The starting design is a 69-residue minibinder that lays its second helix across a mostly helical face of its target, the bacterial ribonuclease VapC.

Target sequence: MYILDTNVISAVRRPDRAPQVAAWLRARNEAELFLSVITLGEIERGIRAQERINPVFAADLRAWVDRTVRLFSDRILPFGADDARIWGRLSQDIGNSGADLMIAATALAHDAVVVTGNEDDFRPTGARLENPFRA

Starting binder: ESLLEEFLKNNFFARWLFSQFVSELITRGLDAKASTKEILKKFKEYFPDIDVSEEDFYKLLEEVVKKNQ

In silico complex, binder last:
């Protein structure tokens, strides 16, 4: 079970700029690939930040994320009570409360691997990590 | 069902990449016929061994764009 972080998903929009990520994804089974619901929130936040500045880009990004959500369907993991309790522990122990810790909490609850280019953001959480950008 | 449709059914990354091209055409108001050659070239960079004609690629691309407008 792989939970794809925002930077992995963003790489699919420009797979020519991230050929290692493209190769990693080609080698994976669809049933192994998951998103966190928190990642959808992060993308929406980014779209909202761009709407007035880059409206064409924001519209492109929204259309792309809407289709990506449909492709993942029931493989978008909710943030439930177990996730929340783990996140509370991680937040206190690490001294931060950002979205990365929420994604890590979901990964720990499922014994899943976080797939990310930002290993340092996740390393304190104890979640299992894979970085397709280094492959 | 075409060979391209079967390939997309069985290859998630190919489906994901194809859906990105569809989204770009819709949001930018680009013509599928005029864009097919460039898009197919990009698609083959990731799937060089796929056996698909430009015409068959165009037909599916146009069909999916129309269904999602």

On that helix, Phe12, Phe13 and Trp16 meet a largely hydrophobic patch that includes target Val12, Leu25, Leu71 and Phe72, while binder Arg15 forms a salt bridge with target Glu30. Farther along, the helix passes target Arg67 and Asp60. Binder Tyr46, Phe47 and Asn68 add contacts from outside this helix.

All structures and outcomes here are computed predictions, and no binding has been measured. Each round mutates the baseline, the best binder so far.

## Round 1

Does Phe13→Asp/Trp16→Val/Phe47→Tyr cost us any binding? Yes, predicted binding falls, and the baseline stays.

Binder Phe13 and Trp16 normally cover the hydrophobic patch, and Phe47, in a loop, rests against target Arg26. The variant cannot be placed reliably. Losing aromatic packing is a likely cause, but the three mutations cannot be judged separately.

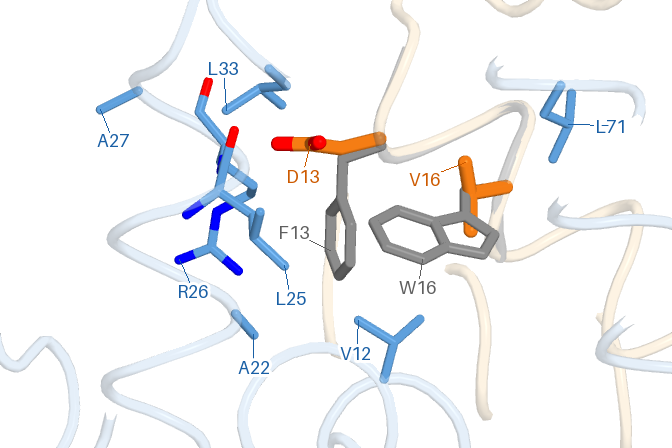
Trp16→Val and Phe13→Asp are overlaid on the earlier pose near target Val12, Leu25 and Leu71, with old side chains gray, new ones orange and target residues blue. Only one of the repeated predictions is pictured each time, with dashes for its possible hydrogen bonds; some don't hold up in repeat predictions, and the text doesn't count them.

## Round 2

Would you expect Phe13→Ser/Gln20→Val/Ser23→Phe to make a better or a worse binder? A worse one, by prediction, so it is dropped.

In the baseline, Phe13 contacts target Ala22, Leu25 and Arg26, Gln20 hydrogen-bonds to the backbone of target Arg13, and Ser23 grazes target Trp64. No dependable arrangement emerges for the variant. Serine may be too small at 13, though either companion mutation could contribute.

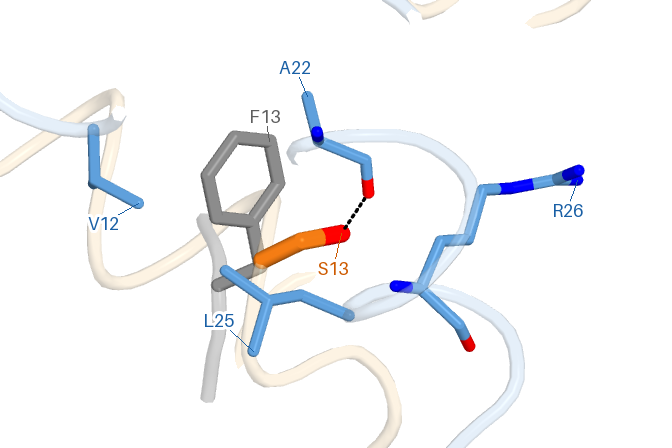
Phe13→Ser is shown beside target Val12, Ala22, Leu25 and Arg26.

## Round 3

What verdict would you give Tyr46→Gln? Favourable: predicted binding rises, and this becomes the baseline.

From the third helix, tyrosine hydrogen-bonds to the backbone of target Pro15 and Asp16. Glutamine gives up those bonds but stays against Pro15 and hydrogen-bonds to target Arg26. Binder Leu17 also gains contact with target Pro15, and binder Thr27 with target Ala59, suggesting that the slimmer side chain lets the binder settle more snugly.

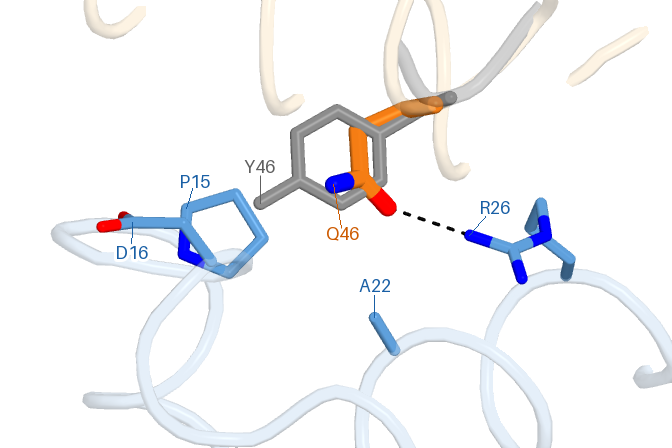
Tyr46→Gln is shown with target Pro15, Asp16, Ala22 and Arg26.

## Round 4

Does Phe13→Tyr/Trp16→Met make the design bind better? No, it is predicted to bind far worse and is discarded.

Binder Trp16 nestles among target Ile9, Val12, Leu71 and Phe72 and hydrogen-bonds to target Thr68. Methionine lacks its ring and its hydrogen-bond donor, while tyrosine brings a hydroxyl to the mostly nonpolar surroundings of position 13. Either could explain why the variant has no convincing placement.

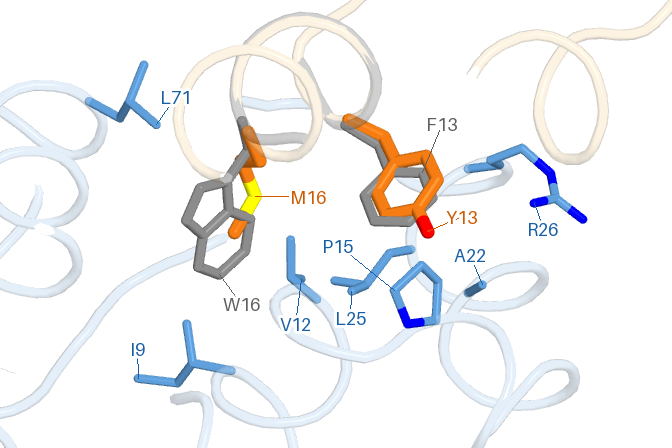
Trp16→Met and Phe13→Tyr appear among target Ile9, Val12, Leu25 and Leu71.

## Round 5

Does Gln46→Met cost us anything? Yes, modelled binding weakens, so Gln46 stays.

Methionine still touches target Pro15 but loses the hydrogen bond to target Arg26. The two side chains are similar in size, which suggests that glutamine's polar tip matters.

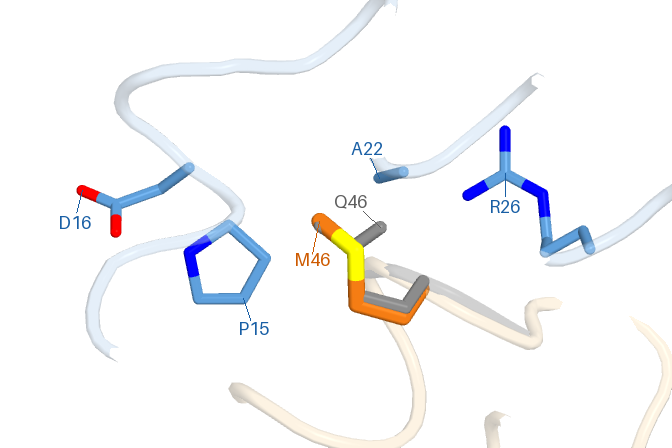
Gln46→Met is drawn near target Pro15 and Arg26.

## Round 6

Is the binder better or worse with Ser19→Gln/Phe47→Asp? It is predicted to be worse, and neither mutation is kept.

Binder Ser19 only brushes target Arg67 and Leu71, and glutamine brushes just the arginine. At 47, aspartate hardly reaches target Arg26, where phenylalanine packs. An opposite charge may be a poor substitute for that ring, although this round does not isolate it.

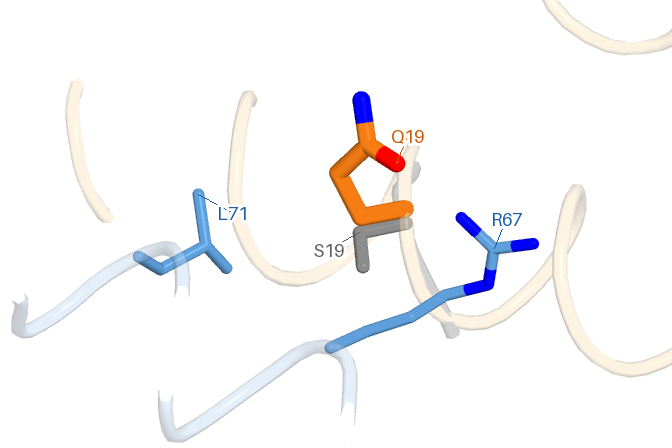
Ser19→Gln is shown with target Arg67 and Leu71.

## Round 7

How would you judge Trp16→Phe? Very unfavourably: predicted binding drops sharply, and Trp16 stays.

This mutation alone leaves the binder without a reliable position on the target. Phenylalanine is aromatic, but it is smaller and cannot hydrogen-bond to target Thr68. The pocket seems to need tryptophan's size, its ring NH, or both.

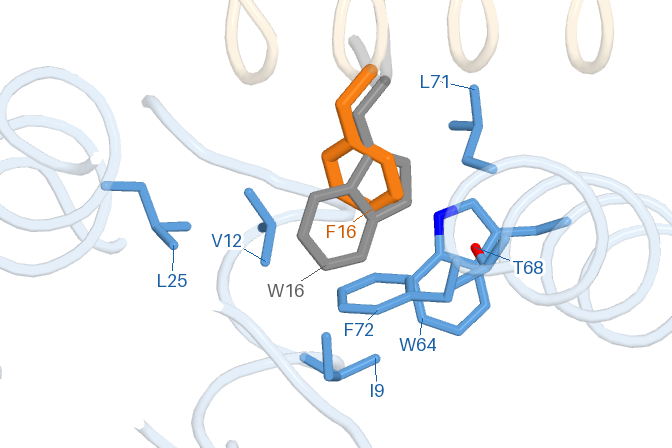
Trp16→Phe appears among target Ile9, Val12, Thr68, Leu71 and Phe72.

## Round 8

Does Val64→Gln improve binding? No, predicted binding stays about the same, and the baseline is unchanged.

Neither side chain at this fourth-helix position keeps a steady contact with the target, so there is probably little to gain or lose.

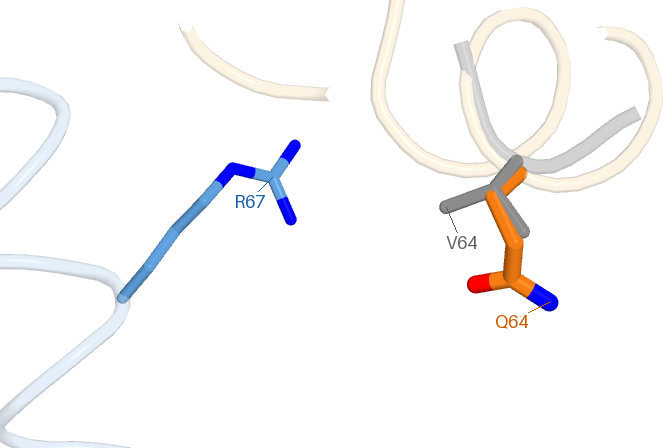
Val64→Gln is drawn with target Arg67.

## Round 9

Do we give up any binding with Arg28→Ile? No, modelled binding holds, but without a gain the mutation is not kept.

Binder Arg28, on the second helix, forms a salt bridge with target Asp60. Isoleucine makes no lasting contact, and binder Glu24 now lies close to that like-charged aspartate. The salt bridge apparently adds little overall, as is common for charge pairs exposed to water.

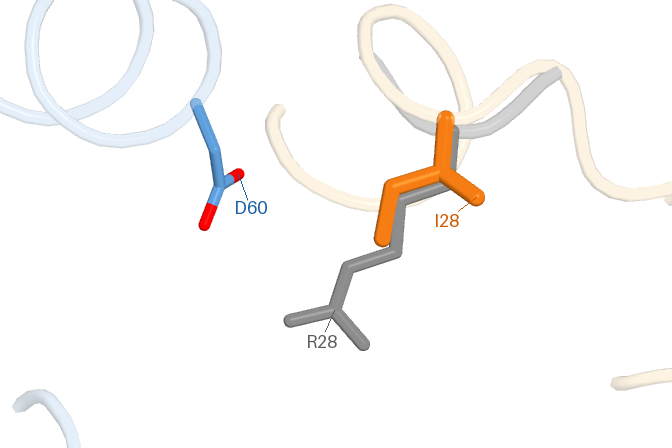
Arg28→Ile is shown with target Asp60.

## Round 10

Does Gln20→Asp give a better or a worse binder? A worse one in the prediction, so the baseline stands.

Glutamine lies against target Arg13 and Trp64 and hydrogen-bonds to the Arg13 backbone. Aspartate trades these contacts for a salt bridge with target Arg67. The new pairing may not repay the cost of bringing a charge into this part of the interface.

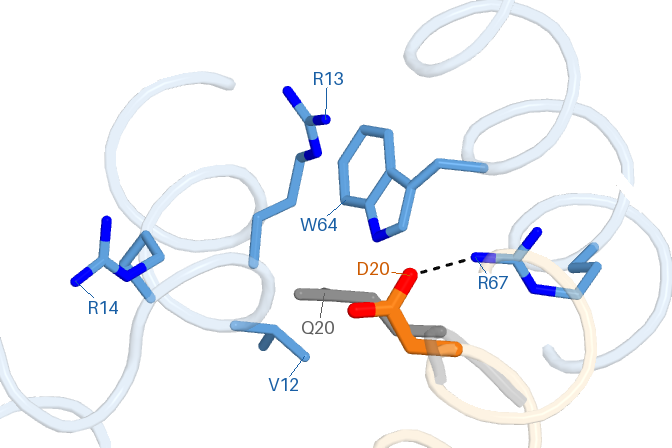
Gln20→Asp appears with target Arg13, Trp64 and Arg67.

## Round 11

What is your verdict on Trp16→Tyr/Thr27→Lys? Strongly unfavourable: computed binding is far weaker, and both are dropped.

Binder Trp16 fills the pocket by target Thr68, and binder Thr27 meets target Ala59 and Asp60. The variant's placement is too uncertain to show whether lysine pairs with that aspartate. Round 7 makes the lost tryptophan the main suspect, without clearing lysine.

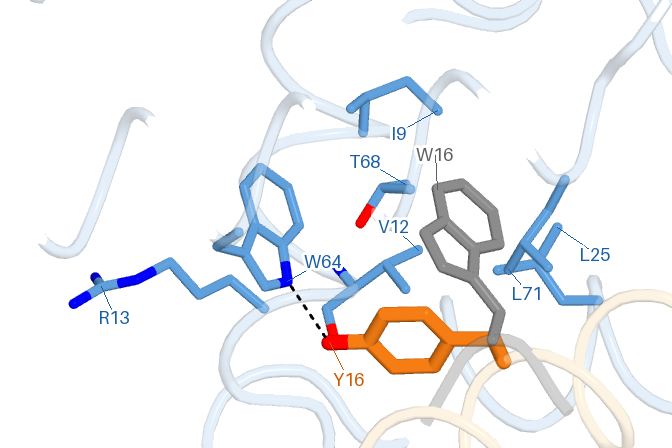
Trp16→Tyr is shown among target Ile9, Val12, Thr68 and Leu71.

## Round 12

Does Phe13→Arg help binding? No, predicted binding is much worse, and Phe13 stays.

Phenylalanine sits against target Val12, Ala22, Leu25 and Arg26, whereas the arginine variant yields no trustworthy complex. A positive charge probably fits badly on a nonpolar patch bordered by another arginine.

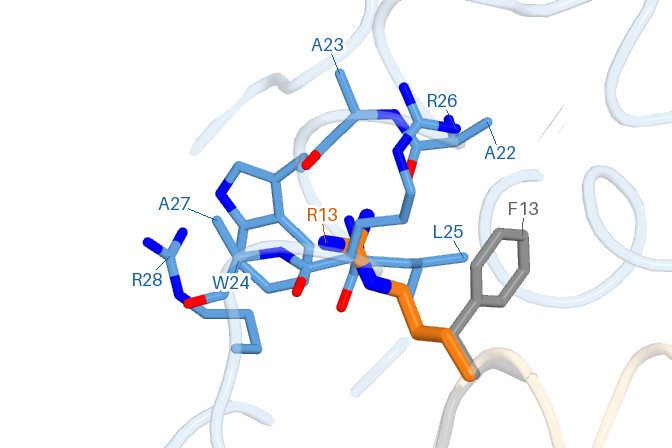
Phe13→Arg is overlaid on the earlier pose beside target Ala22, Leu25 and Arg26.

## Round 13

Does Arg28→Tyr/Ala32→Val/Asn68→Asp cost us binding? No, predicted binding increases, and all three enter the baseline.

Binder Tyr28 replaces the salt bridge with packing against target Val56 and Asp60. On the fourth helix, Asp68 turns a hydrogen bond with target Arg67 into a salt bridge with packing. Position 32, on the third helix, has no steady target contact before or after. Either new interaction could help, but no single mutation can take the credit.

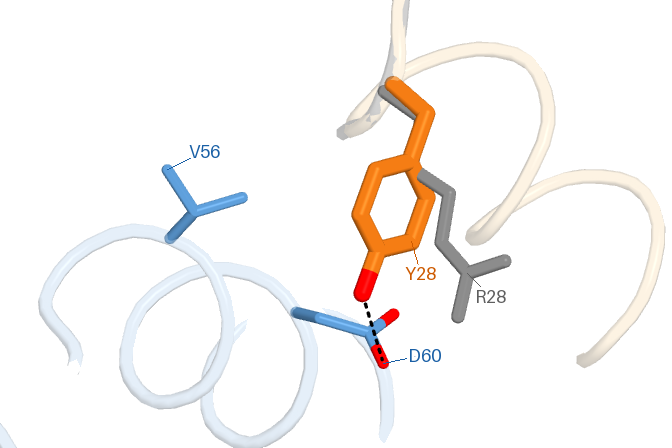
Arg28→Tyr is drawn beside target Val56 and Asp60.

## Round 14

Would Gln46→Asp leave us with a better or a worse binder? A far worse one, as modelled, so Gln46 remains.

Aspartate forms a salt bridge with target Arg26 in place of glutamine's hydrogen bond, but loses contact with target Pro15. The longer, neutral side chain may do better because it reaches both, though the contacts hardly explain so large a drop.

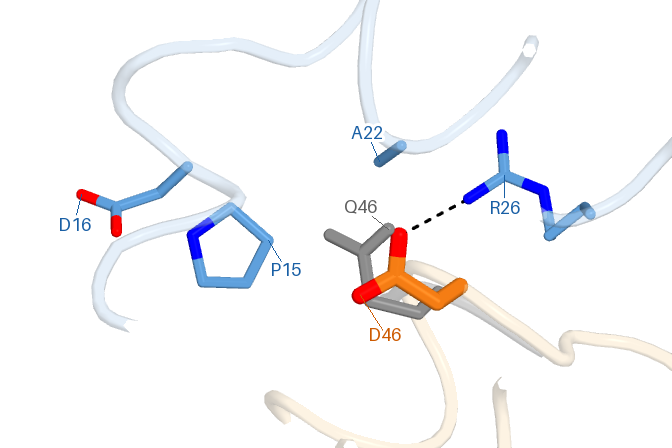
Gln46→Asp is shown with target Pro15, Asp16 and Arg26.

## Round 15

What verdict does Glu24→Gln deserve? Favourable: expected binding goes up, and the mutation joins the baseline.

Both side chains at this second-helix position only graze target Asp60, so no new contact explains the gain. Glutamine keeps glutamate's shape without its negative charge, plausibly easing repulsion from the aspartate.

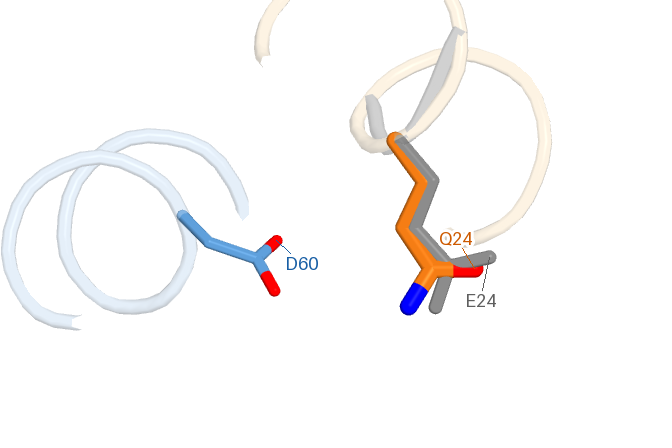
Glu24→Gln appears near target Asp60.

## Round 16

Does Phe13→Tyr on its own strengthen binding? No, predicted binding weakens, and phenylalanine stays.

Both rings contact target Val12, Ala22, Leu25 and Arg26, so the contacts do not account for the difference. The added hydroxyl may lose access to water without finding a compensating partner.

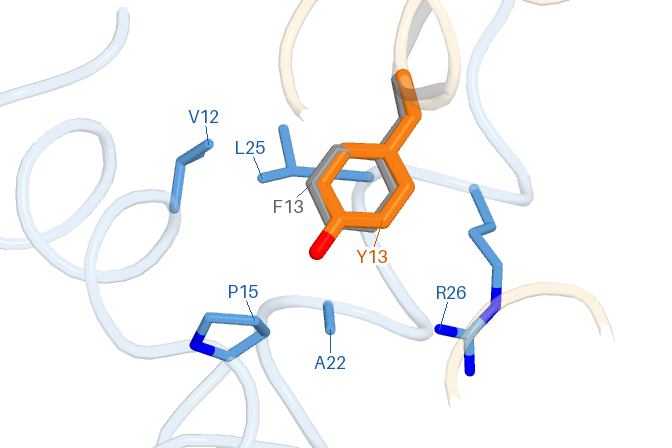
Phe13→Tyr is drawn among target Val12, Ala22, Leu25 and Arg26.

## Round 17

Is there a binding cost to Gln20→Val/Val64→Gln? No, computed binding improves, and both are carried forward.

Binder Val20 loses the hydrogen bond to the target's Arg13 backbone and only skims target Val12, Arg13 and Trp64. Binder position 64 still makes no steady contact. Binder Trp16 also loses touch with target Leu4, and binder Ser23 loses a hydrogen bond to the backbone of target Trp64.

These losses do not explain a gain. Val64→Gln is neutral on an earlier baseline, hinting that valine suits its partly nonpolar surroundings, but Gln20→Val is never tested alone.

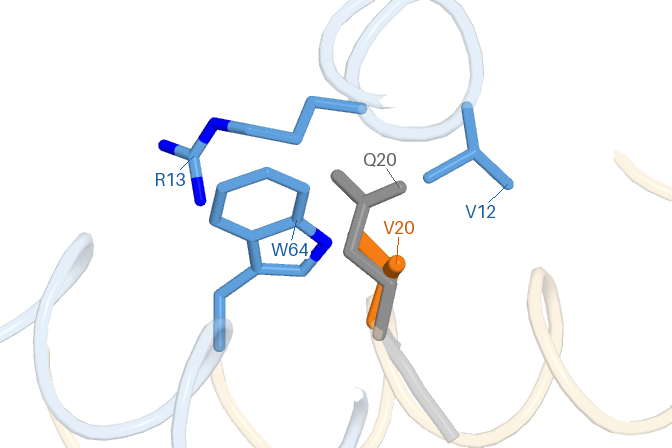
Gln20→Val is shown with target Val12, Arg13 and Trp64.

## The resulting design

The best design comes from round 17 and is predicted to bind far better than the start. It carries Gln20→Val/Glu24→Gln/Arg28→Tyr/Ala32→Val/Tyr46→Gln/Val64→Gln/Asn68→Asp.

Final binder: ESLLEEFLKNNFFARWLFSVFVSQLITYGLDVKASTKEILKKFKEQFPDIDVSEEDFYKLLEEQVKKDQ

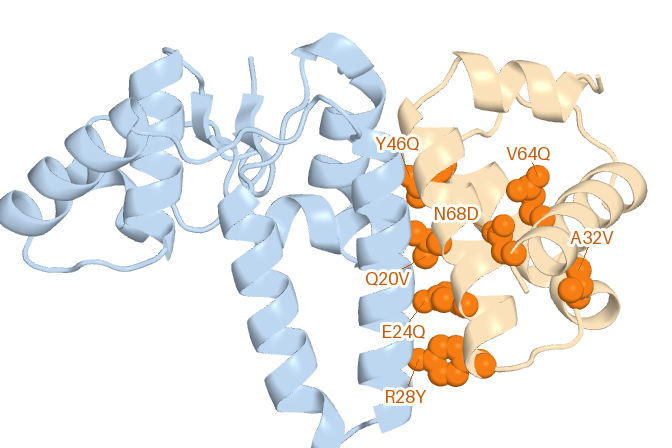
The whole final complex shows the target in pale blue and the binder in pale orange, with side chains that differ from the start as orange spheres.

The predictions favour an aromatic core on the binder's second helix: tryptophan at 16 to fill the hydrophobic pocket and hydrogen-bond to target Thr68, and phenylalanine at 13 against target Ala22 and Leu25. Binder Phe12 and Arg15 support this core, though neither is varied, and Phe47 keeps its ring against target Arg26.

Around the core, they favour glutamine at 46, reaching target Pro15 and Arg26, and neutral glutamine at 24 near target Asp60. Binder Tyr28 against target Val56 and Asp60, binder Asp68 paired with target Arg67, and binder Val20 are favoured too, but only as parts of combinations.

They disfavour smaller replacements for Trp16, polar or charged groups at 13, and aspartate at 20 or 46, where a new salt bridge comes with lost packing and weaker predicted binding.